An arginine, paired with a neighboring lysine, forms a distinctive positive patch in this site on histidinol-phosphatase from leotiomyceta, the target of a 73-residue minibinder. All structures and binding effects here are computed estimates that experiments would need to confirm.

Target sequence: MAFTMHSHSGQFCPGHAKDQLEDIIKHAISIGYKTMGLTEHMPRYSPADLYPEELDDPEALSCLPPRHAAFLSEATRLRQLYASQLHILIGFEAEWIRASDLPHVRALAADPVVDYFIGSVHHAAGIPIDYDAAYYGKAVAACGGSEEGLYASYYDSQMEMLTALRPKVVGHFDLIRLLSAEPGRKLRGWEGGRVWEKVRRNLEFVAGYGGLLECNTSALRKGLEEPYPSREIAEEWVRLGGRFTMSDDSHGIAQVATNYGRGLGFLESIGVEEVWTFERKGGDGKEEVVEKRVSLREFRSSLGLEIV

Starting binder: DPLEEAAREFIQELRQVAEQYPDFNLAEYKGGSLGDEDIEYLLATPYGRNELRQALYVRQNALRRFLEREAAR

Structure prediction before any mutation:
Amino acid sequence: MAFTMHSHSGQFCPGHAKDQLEDIIKHAISIGYKTMGLTEHMPRYSPADLYPEELDDPEALSCLPPRHAAFLSEATRLRQLYASQLHILIGFEAEWIRASDLPHVRALAADPVVDYFIGSVHHAAGIPIDYDAAYYGKAVAACGGSEEGLYASYYDSQMEMLTALRPKVVGHFDLIRLLSAEPGRKLRGWEGGRVWEKVRRNLEFVAGYGGLLECNTSALRKGLEEPYPSREIAEEWVRLGGRFTMSDDSHGIAQVATNYGRGLGFLESIGVEEVWTFERKGGDGKEEVVEKRVSLREFRSSLGLEIV
Amino acid sequence: DPLEEAAREFIQELRQVAEQYPDFNLAEYKGGSLGDEDIEYLLATPYGRNELRQALYVRQNALRRFLEREAAR
């Protein structure tokens, strides 16, 4: 019953991930996944959004839409090929930078192959906040010269994304803490609670439309002490009656299910007993994507992570 | 390769800290990004190299905070 709702492959994210998608799927089956969301990054459409290593490639933008189409084609083939062994969900990671991304996300989500998408924010003031320390510092400067200002801008951008997209899965809710000076900082007492009020606003909005927050263990892989979201935010989410899904945010075979023991322990420590995924229910050529509950005990059993 | 050298030097620093502080959780600091196979995997692509730089930065800051707490005792 174990799963991830957030994954990437080297085949369709070259330079950013490793391994062929089919080999990743075989590995996921071998370790006990029963559901897997295939969620490559959506294409970027503006030269302003190219990363430094892409600036010398004149085809860096133009290759992205055809690559995404190739991903959907291969994911469709693999979903059919492995249907008896793994429940494959096809989606993408939406990357919200600005309001003009909305038509692009809508066009991608309209493809009948797509089961869901992840709503993610990786930028503040148009600047990546998860690329490196230098870009993080530029983002701080662009948001008034303080981390408080940067955090406030990040969560305002997230609210824009949530309002526009209402994603079924909200990606790495507090990604802004990754490169911050104090990733474990308590937000409630910080600068009069300004950032905390924005966090609560966003959580209440997601709870209102029934979205899932991912418990994303990639934070642990990168050296943070807690997944995305951190305990302070996750506890508030639980208080609001919010529901979690589970994500490794893997970028190849070596990262599949990494730190899931710690991630499951984190959820248990805040009183969570279950996580949610989706299931495609078919019959007579018509398919519906429905929510599916998985107990943490069943999840652990699938991966051989039982507590004695 | 300066990035690989920095990552492996950091792992050696972690081992030295683990010898000095028996309750230091070495495995938690290495997990998922700084194992030998993980380093080789990440070095293979430009994105993986950037992910390694990120992980190194985050964990060096975490180690610095650990050592500051120990020095204050």
């Amino acid at each position: 019953m174990a799963f991830t709702m957030h994954s990437h492959s080297g085949q369709f994210c070259p330079g950013h991930a490793k391994d062929q998608l089919e080999d990743i799927i075989k590995h996921a089956i071998s370790i006990g996944y029963k559901t897997m969301g295939l969620t490559e990054h959506m294409p970027r459409y503006s030269p302003a959004d190219l990363y430094p290593e892409e600036l010398d490639d004149p085809e860096a933008l133009s290759c992205l839409p055809p690559r995404h189409a190739a991903f959907l084609s291969e994911a469709t083939r693999l979903r059919q090929l492995y249907a008896s062994q793994l429940h494959i969900l096809i989606g993408f990671e939406a990357e919200w930078i600005r309001a003009s991304d909305l038509p692009h996300v809508r066009a991608l989500a309209a493809d009948p192959v797509v089961d869901y998408f992840i709503g993610s924010v990786h930028h503040a003031a148009g600047i990546p906040i998860d690329y490196d320390a230098a870009y993080y510092g530029k983002a701080v400067a662009a948001c008034g010269g303080s981390e408080e200002g940067l955090y406030a801008s990040y969560y305002d951008s997230q609210m824009e994304m949530l309002t526009a997209l209402r994603p079924k899965v909200v990606g790495h809710f507090d990604l802004i803490r990754l490169l911050s000076a104090e990733p474990g900082r308590k937000l409630r007492g910080w600068e009069g609670g300004r950032v905390w009020e924005k966090v609560r606003r966003n959580l209440e909005f997601v709870a209102g439309y029934g979205g899932l927050l991912e418990c994303n263990t990639s934070a642990l892989r990168k050296g943070l002490e807690e997944p995305y979201p951190s305990r302070e935010i996750a506890e508030e989410w639980v208080r609001l009656g919010g529901r979690f899904t589970m994500s490794d945010d893997s970028h190849g075979i070596a990262q599949v299910a990494t730190n899931y023991g710690r991630g499951l322990g984190f959820l248990e420590s805040i009183g969570v007993e279950e996580v949610w995924t989706f299931e495609r229910k078919g019959g007579d050529g018509k398919e519906e994507v429905v929510e599916k509950r998985v107990s943490l005990r069943e999840f652990r059993s699938s991966l051989g992570l039982e507590i004695v | 390769d300066p990035l690989e050298e920095a990552a492996r030097e950091f792992i050696q620093e972690l081992r030295q800290v683990a010898e000095q502080y028996p309750d230091f959780n070495l495995a938690e600091y290495k997990g998922g990004s700084l194992g030998d196979e993980d380093i080789e995997y990440l070095l293979a692509t430009p994105y993986g190299r950037n992910e390694l730089r990120q992980a190194l930065y985050v964990r060096q800051n975490a180690l610095r905070r650990f050592l500051e707490r120990e020095a204050a005792r």

The binder's fourth helix lies across that pair, target Arg221 and Lys222. Below, mutated residues are the binder's and their contact partners are the target's. The starting binder is the first running best.

## Design 1

Q: In helix 4, Tyr57 rests on Ala133 and Leu179, while Arg59 touches Gly223 and hydrogen-bonds to the Arg221 backbone. Does mutating Tyr57 to Arg and Arg59 to Leu improve binding?

A: No, predicted binding is far worse, and no reliable pose emerges. Losing aromatic packing, the hydrogen bond or both may be responsible.

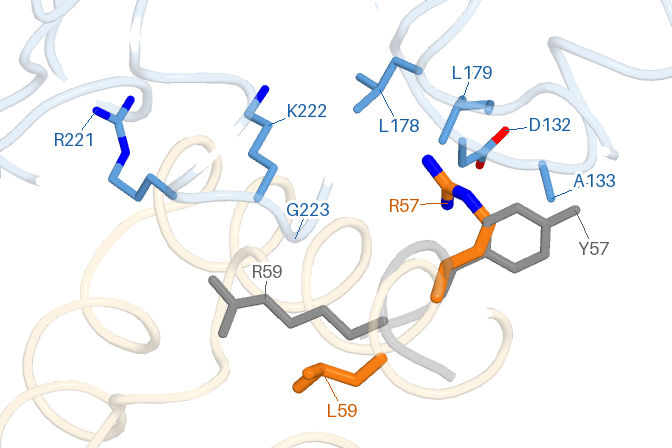
Tyr57 to Arg and Arg59 to Leu, overlaid on the earlier pose, with old side chains gray, new ones orange and target residues, including Leu179 and Arg221, blue. In every panel, a dashed line is a polar contact in that particular model; the text follows the consensus of the predictions, so the two can differ.

## Design 2

Q: Loop residue Ser33 hydrogen-bonds to the Arg221 backbone, and Ala55 in helix 4 touches Lys222. Following Ser33 to Glu and Ala55 to Ser, how does the binder compare with the running best?

A: It is predicted to bind better, and both mutations carry forward. Glu33 lies against Arg221 and hydrogen-bonds to Asn259, while Ser55 adds a bond to the Lys222 backbone with little extra bulk. Either could explain the gain.

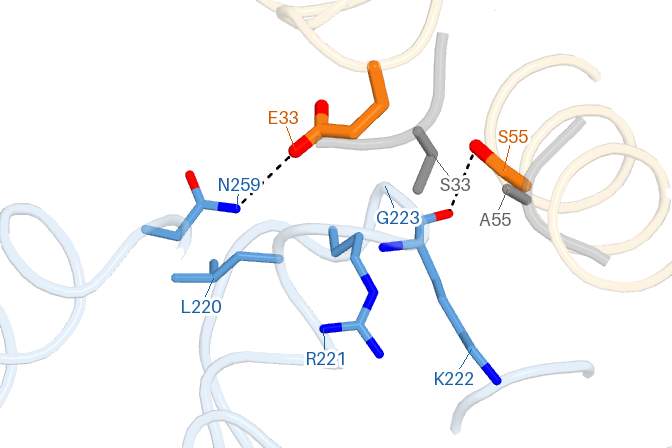
Ser33 to Glu and Ala55 to Ser, with target Arg221, Lys222 and Asn259.

## Design 3

Q: Along helix 4, Tyr47 contacts Gly15 through Ala17, His251 and Gln255; Gln54 hydrogen-bonds to Asp130, Tyr131 and Lys222; Ser55 bonds to Lys222; and Val58 touches Gly223 and Leu224. Should I expect Tyr47 to Leu, Gln54 to Ile, Ser55 to Glu and Val58 to Glu to boost binding?

A: No, expect a steep decline. The binder cannot be placed confidently, perhaps because hydrogen-bonding groups vanish while charges enter snug positions.

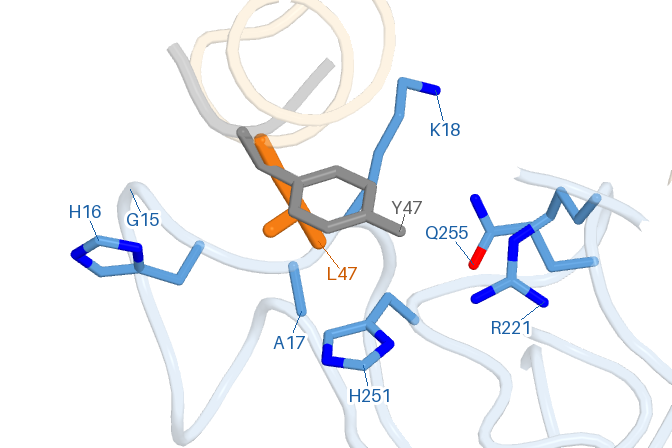
Tyr47 to Leu, overlaid on the earlier pose, near target His16 and His251.

## Design 4

Q: Glu51 in helix 4 forms salt bridges with Arg221 and Lys222, and Tyr57 meets Ala133 and Leu179. How do Glu51 to Gln and Tyr57 to Ile affect affinity?

A: Computed affinity decreases. Neutral Gln51 only grazes Lys222 and Gln255, whereas Ile57 keeps both partners and adds Asp132. The lost charge pairing seems the likelier cause, though neither mutation is tested alone.

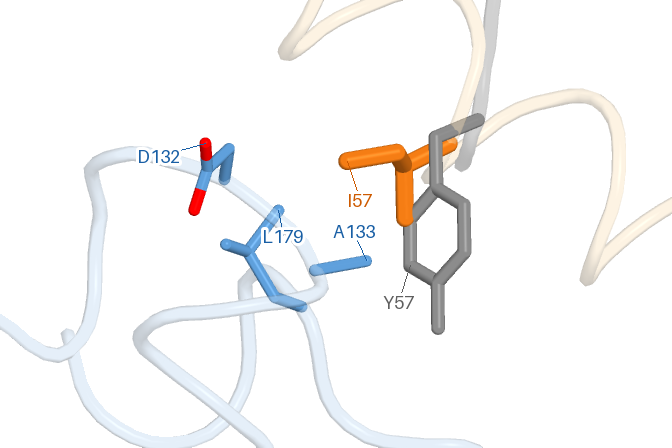
Tyr57 to Ile, with target Asp132, Ala133 and Leu179.

## Design 5

Q: Asn50 in helix 4 only brushes Tyr131. Could Asn50 to Met strengthen binding?

A: Yes, predicted binding improves, and Met50 joins the running best. Its flexible, nonpolar side chain settles against Tyr131 and probably suits that ring better than an amide does. Binder Arg53 also gains a hydrogen bond to Tyr131.

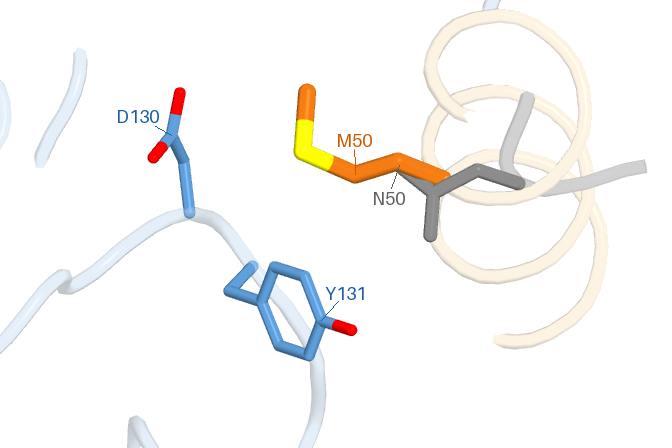
Asn50 to Met, with target Asp130 and Tyr131.

## Design 6

Q: In helix 4, Pro46 touches Gly15, Glu51 pairs with Arg221, Arg53 bonds to Tyr131, and Arg59 bonds to the Arg221 backbone. Do Pro46 to Asp, Glu51 to Leu, Arg53 to Pro and Arg59 to Ala improve binding?

A: No, modelled binding is much weaker, with no dependable pose. Several polar links are removed, and a proline within the helix may distort it.

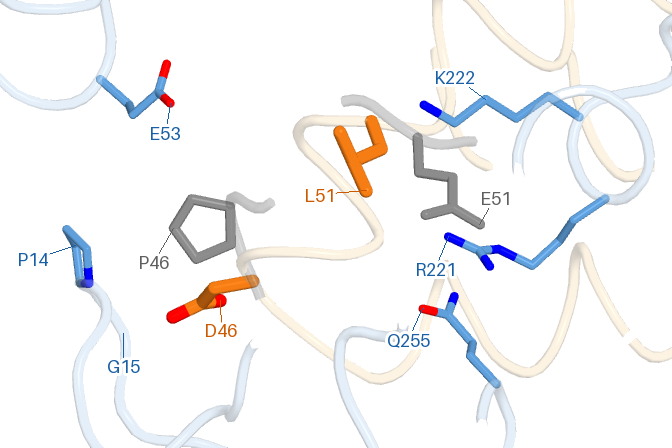
Pro46 to Asp and Glu51 to Leu, overlaid on the earlier pose, near target Gly15 and Arg221.

## Design 7

Q: The backbone of loop residue Gly31 bonds to Asn259, Tyr47 leans on His251, Glu51 pairs with Arg221, and Gln54 bonds to Asp130 and Lys222. Following Gly31 to Asn, Tyr47 to Glu, Glu51 to Asn and Gln54 to Tyr, how does binding compare?

A: It is predicted to be far worse than the running best. No trustworthy pose shows why, but a lost salt bridge and crowding at position 54 are plausible.

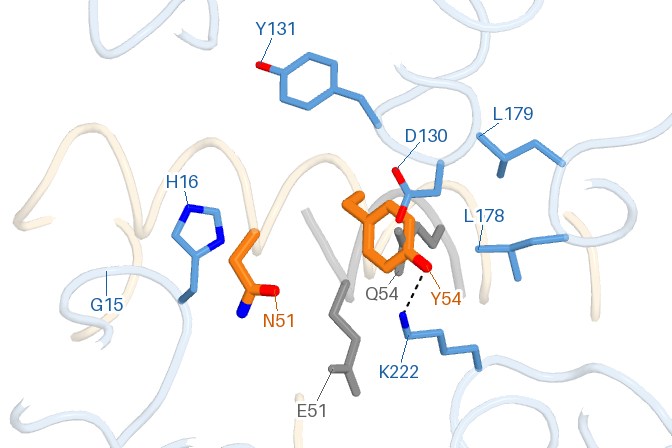
Glu51 to Asn and Gln54 to Tyr, with target Asp130, Tyr131 and Lys222.

## Design 8

Q: Met50 lies against Tyr131, and Val58 nestles among Leu178, Gly223 and Leu224. Should I expect a boost from Met50 to His and Val58 to Ile?

A: No, expect a large decline. His50 still touches Tyr131 and bonds to its backbone, while Ile58 trades Leu224 for Leu179 and Lys222. Binder Glu51 loses its Lys222 and Gln255 contacts. Added polarity or bulk may hurt, but the contacts hardly explain so large a drop.

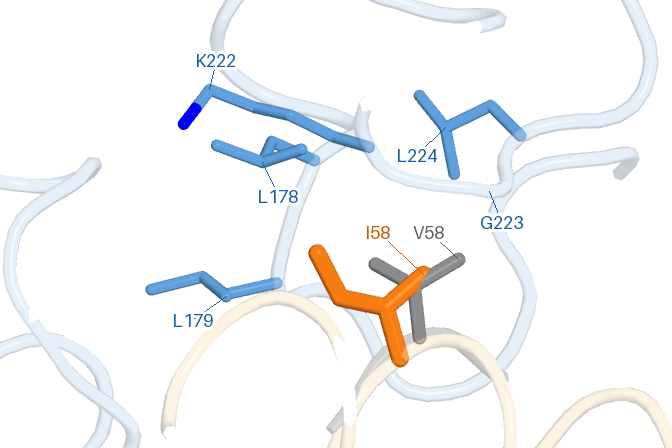
Val58 to Ile, with target Leu178, Gly223 and Leu224.

## Design 9

Q: Tyr41 in helix 3 covers Lys18, Ala254 and Gln255, and Tyr57 meets Ala133 and Leu179. What do Tyr41 to Ser and Tyr57 to Phe do to affinity?

A: Predicted affinity falls. Ser41 makes no lasting contact, while Phe57 keeps both partners, suggesting that the missing ring at position 41 matters more.

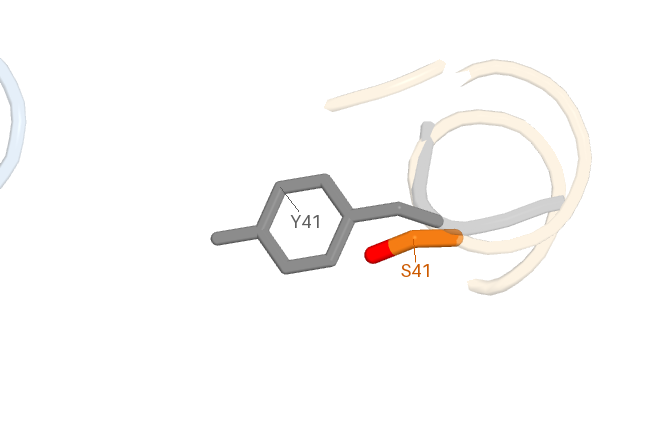
Tyr41 to Ser, with the old binder overlaid on the new pose and no target residue close enough to draw.

## Design 10

Q: Arg53 lies against Tyr131 and hydrogen-bonds to it. Could Arg53 to Glu strengthen binding?

A: No, it is predicted to weaken binding. Glu53 finds no steady partner, and binder Gln54 loses its packing against Leu178 and Lys222. The shorter, acidic side chain probably cannot replace arginine on Tyr131, and nearby target Asp132 may repel it.

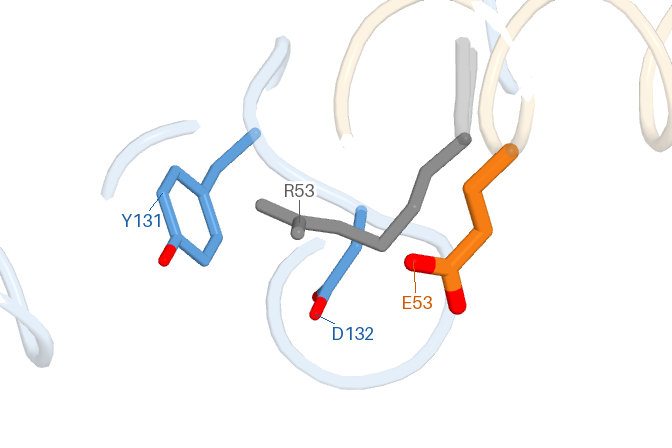
Arg53 to Glu, with target Tyr131 and Asp132.

## Design 11

Q: Glu28 in helix 2 sits near like-charged Glu225, loop residue Gly32 skims Asn259 and Arg262, Tyr41 covers Lys18, Ala254 and Gln255, and Met50 touches Tyr131. Do Glu28 to Arg, Gly32 to Ser, Tyr41 to Trp and Met50 to Asn improve binding?

A: No, computed binding is far worse. Arg28 now faces like-charged Arg262, Ser32 has no stable contact, Trp41 reaches only Lys18, and binder Glu51 switches its salt bridge from Arg221 to Lys222. Asn50 bonds to the Tyr131 backbone, but undoing the favorable methionine mutation probably contributes to the drop.

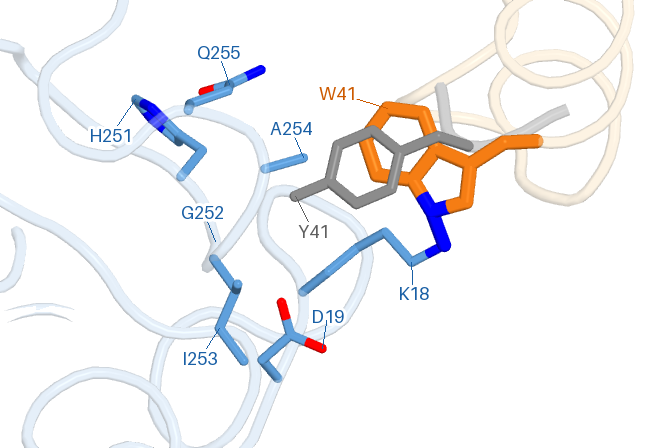
Tyr41 to Trp, with target Lys18, Ala254 and Gln255.

## Design 12

Q: Arg53 bonds to Tyr131, and Tyr57 rests on Ala133 and Leu179. Following Arg53 to Glu and Tyr57 to Gln, how does the binder compare with the running best?

A: It is predicted to bind far worse. Glu53 again lacks a partner, and Gln57 scarcely reaches Ala133 and Leu179. The drop exceeds that of Glu53 alone, suggesting that nonpolar packing at position 57 matters.

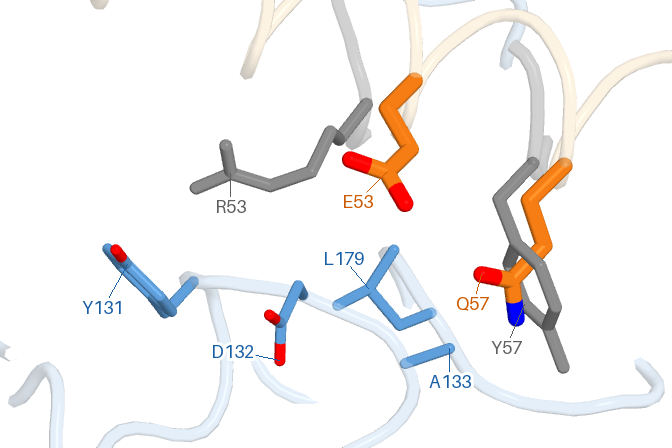
Arg53 to Glu and Tyr57 to Gln, with target Tyr131, Ala133 and Leu179.

## Design 13

Q: Tyr47 leans on His251, while Glu51 pairs with Arg221, touches Lys222 and bonds to Gln255. Should I expect Tyr47 to Arg and Glu51 to Gln to boost binding?

A: No, expect a decline. The pose shifts, with Arg47 forming a salt bridge to target Glu53 and Gln51 bonding to target His16. These links apparently fail to make up for the old ones.

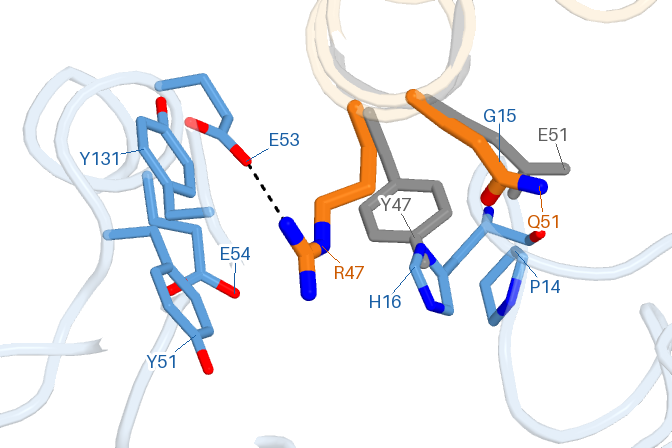
Tyr47 to Arg and Glu51 to Gln, with the old binder overlaid on the new pose, near target His16 and Glu53.

## Design 14

Q: Glu28 sits near Glu225, Asp38 in helix 3 has no steady partner, Tyr41 covers Lys18, Ala254 and Gln255, and Arg65 in helix 4 bonds to the Ala181 backbone. How do Glu28 to Arg, Asp38 to Met, Tyr41 to Trp and Arg65 to Met affect affinity?

A: Predicted affinity increases, and all four carry forward. Arg28 forms a salt bridge with Glu225, Met38 grazes Ala254, Trp41 spreads over Ala17, Gly252, Ala254 and Gln255, and Met65 touches Glu182. Binder Asn61 and Arg64 take over bonding to Ala181. Charge pairing and broader packing may help, but Arg28 and Trp41 also appear in Design 11, so any benefit seems to depend on context.

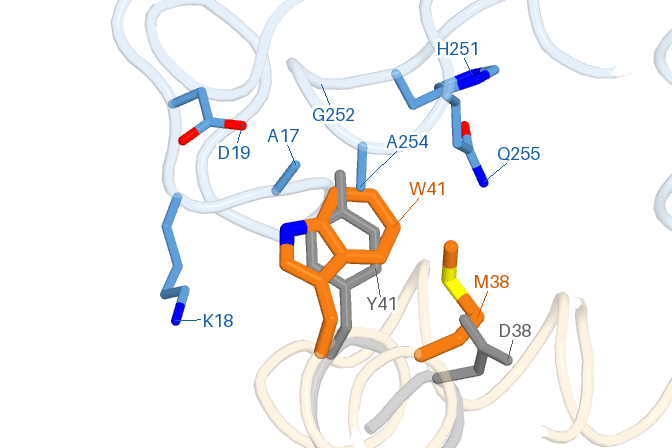
Asp38 to Met and Tyr41 to Trp, with target Ala17, Gly252, Ala254 and Gln255.

## What the target wants

Design 14 is the overall best, predicted to bind far better than the start, with a confidently modelled interface.

Final binder: DPLEEAAREFIQELRQVAEQYPDFNLARYKGGELGDEMIEWLLATPYGRMELRQSLYVRQNALRMFLEREAAR

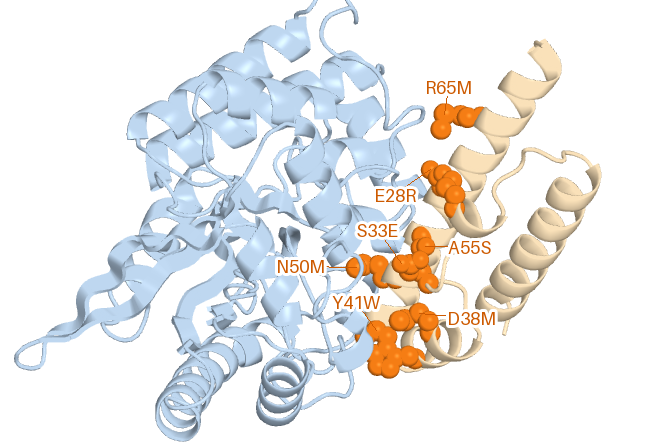
The final complex, with the target pale blue, the binder pale orange and side chains that differ from the start as orange spheres.

The predictions favor an interface carried by helix 4. Its polar center has Glu51 pairing with target Arg221, while Gln54, Ser55 and Arg59 hydrogen-bond to the target backbone. Around it they favor packing side chains: Tyr47 on His251, Met50 on Tyr131, a ring at 57 on Ala133 and Leu179, and compact Val58 beside Gly223. Outside that helix, they favor a large aromatic at 41 and, with evidence only from combined mutations, Glu33 by target Arg221 and Arg28 where it can reach target Glu225.

They disfavor glutamate in place of Arg53. Grouped mutations also argue against neutralizing 51, shrinking 41, stripping the hydrogen-bonding groups from 54 or 59, and placing strongly polar side chains at 50 or 57.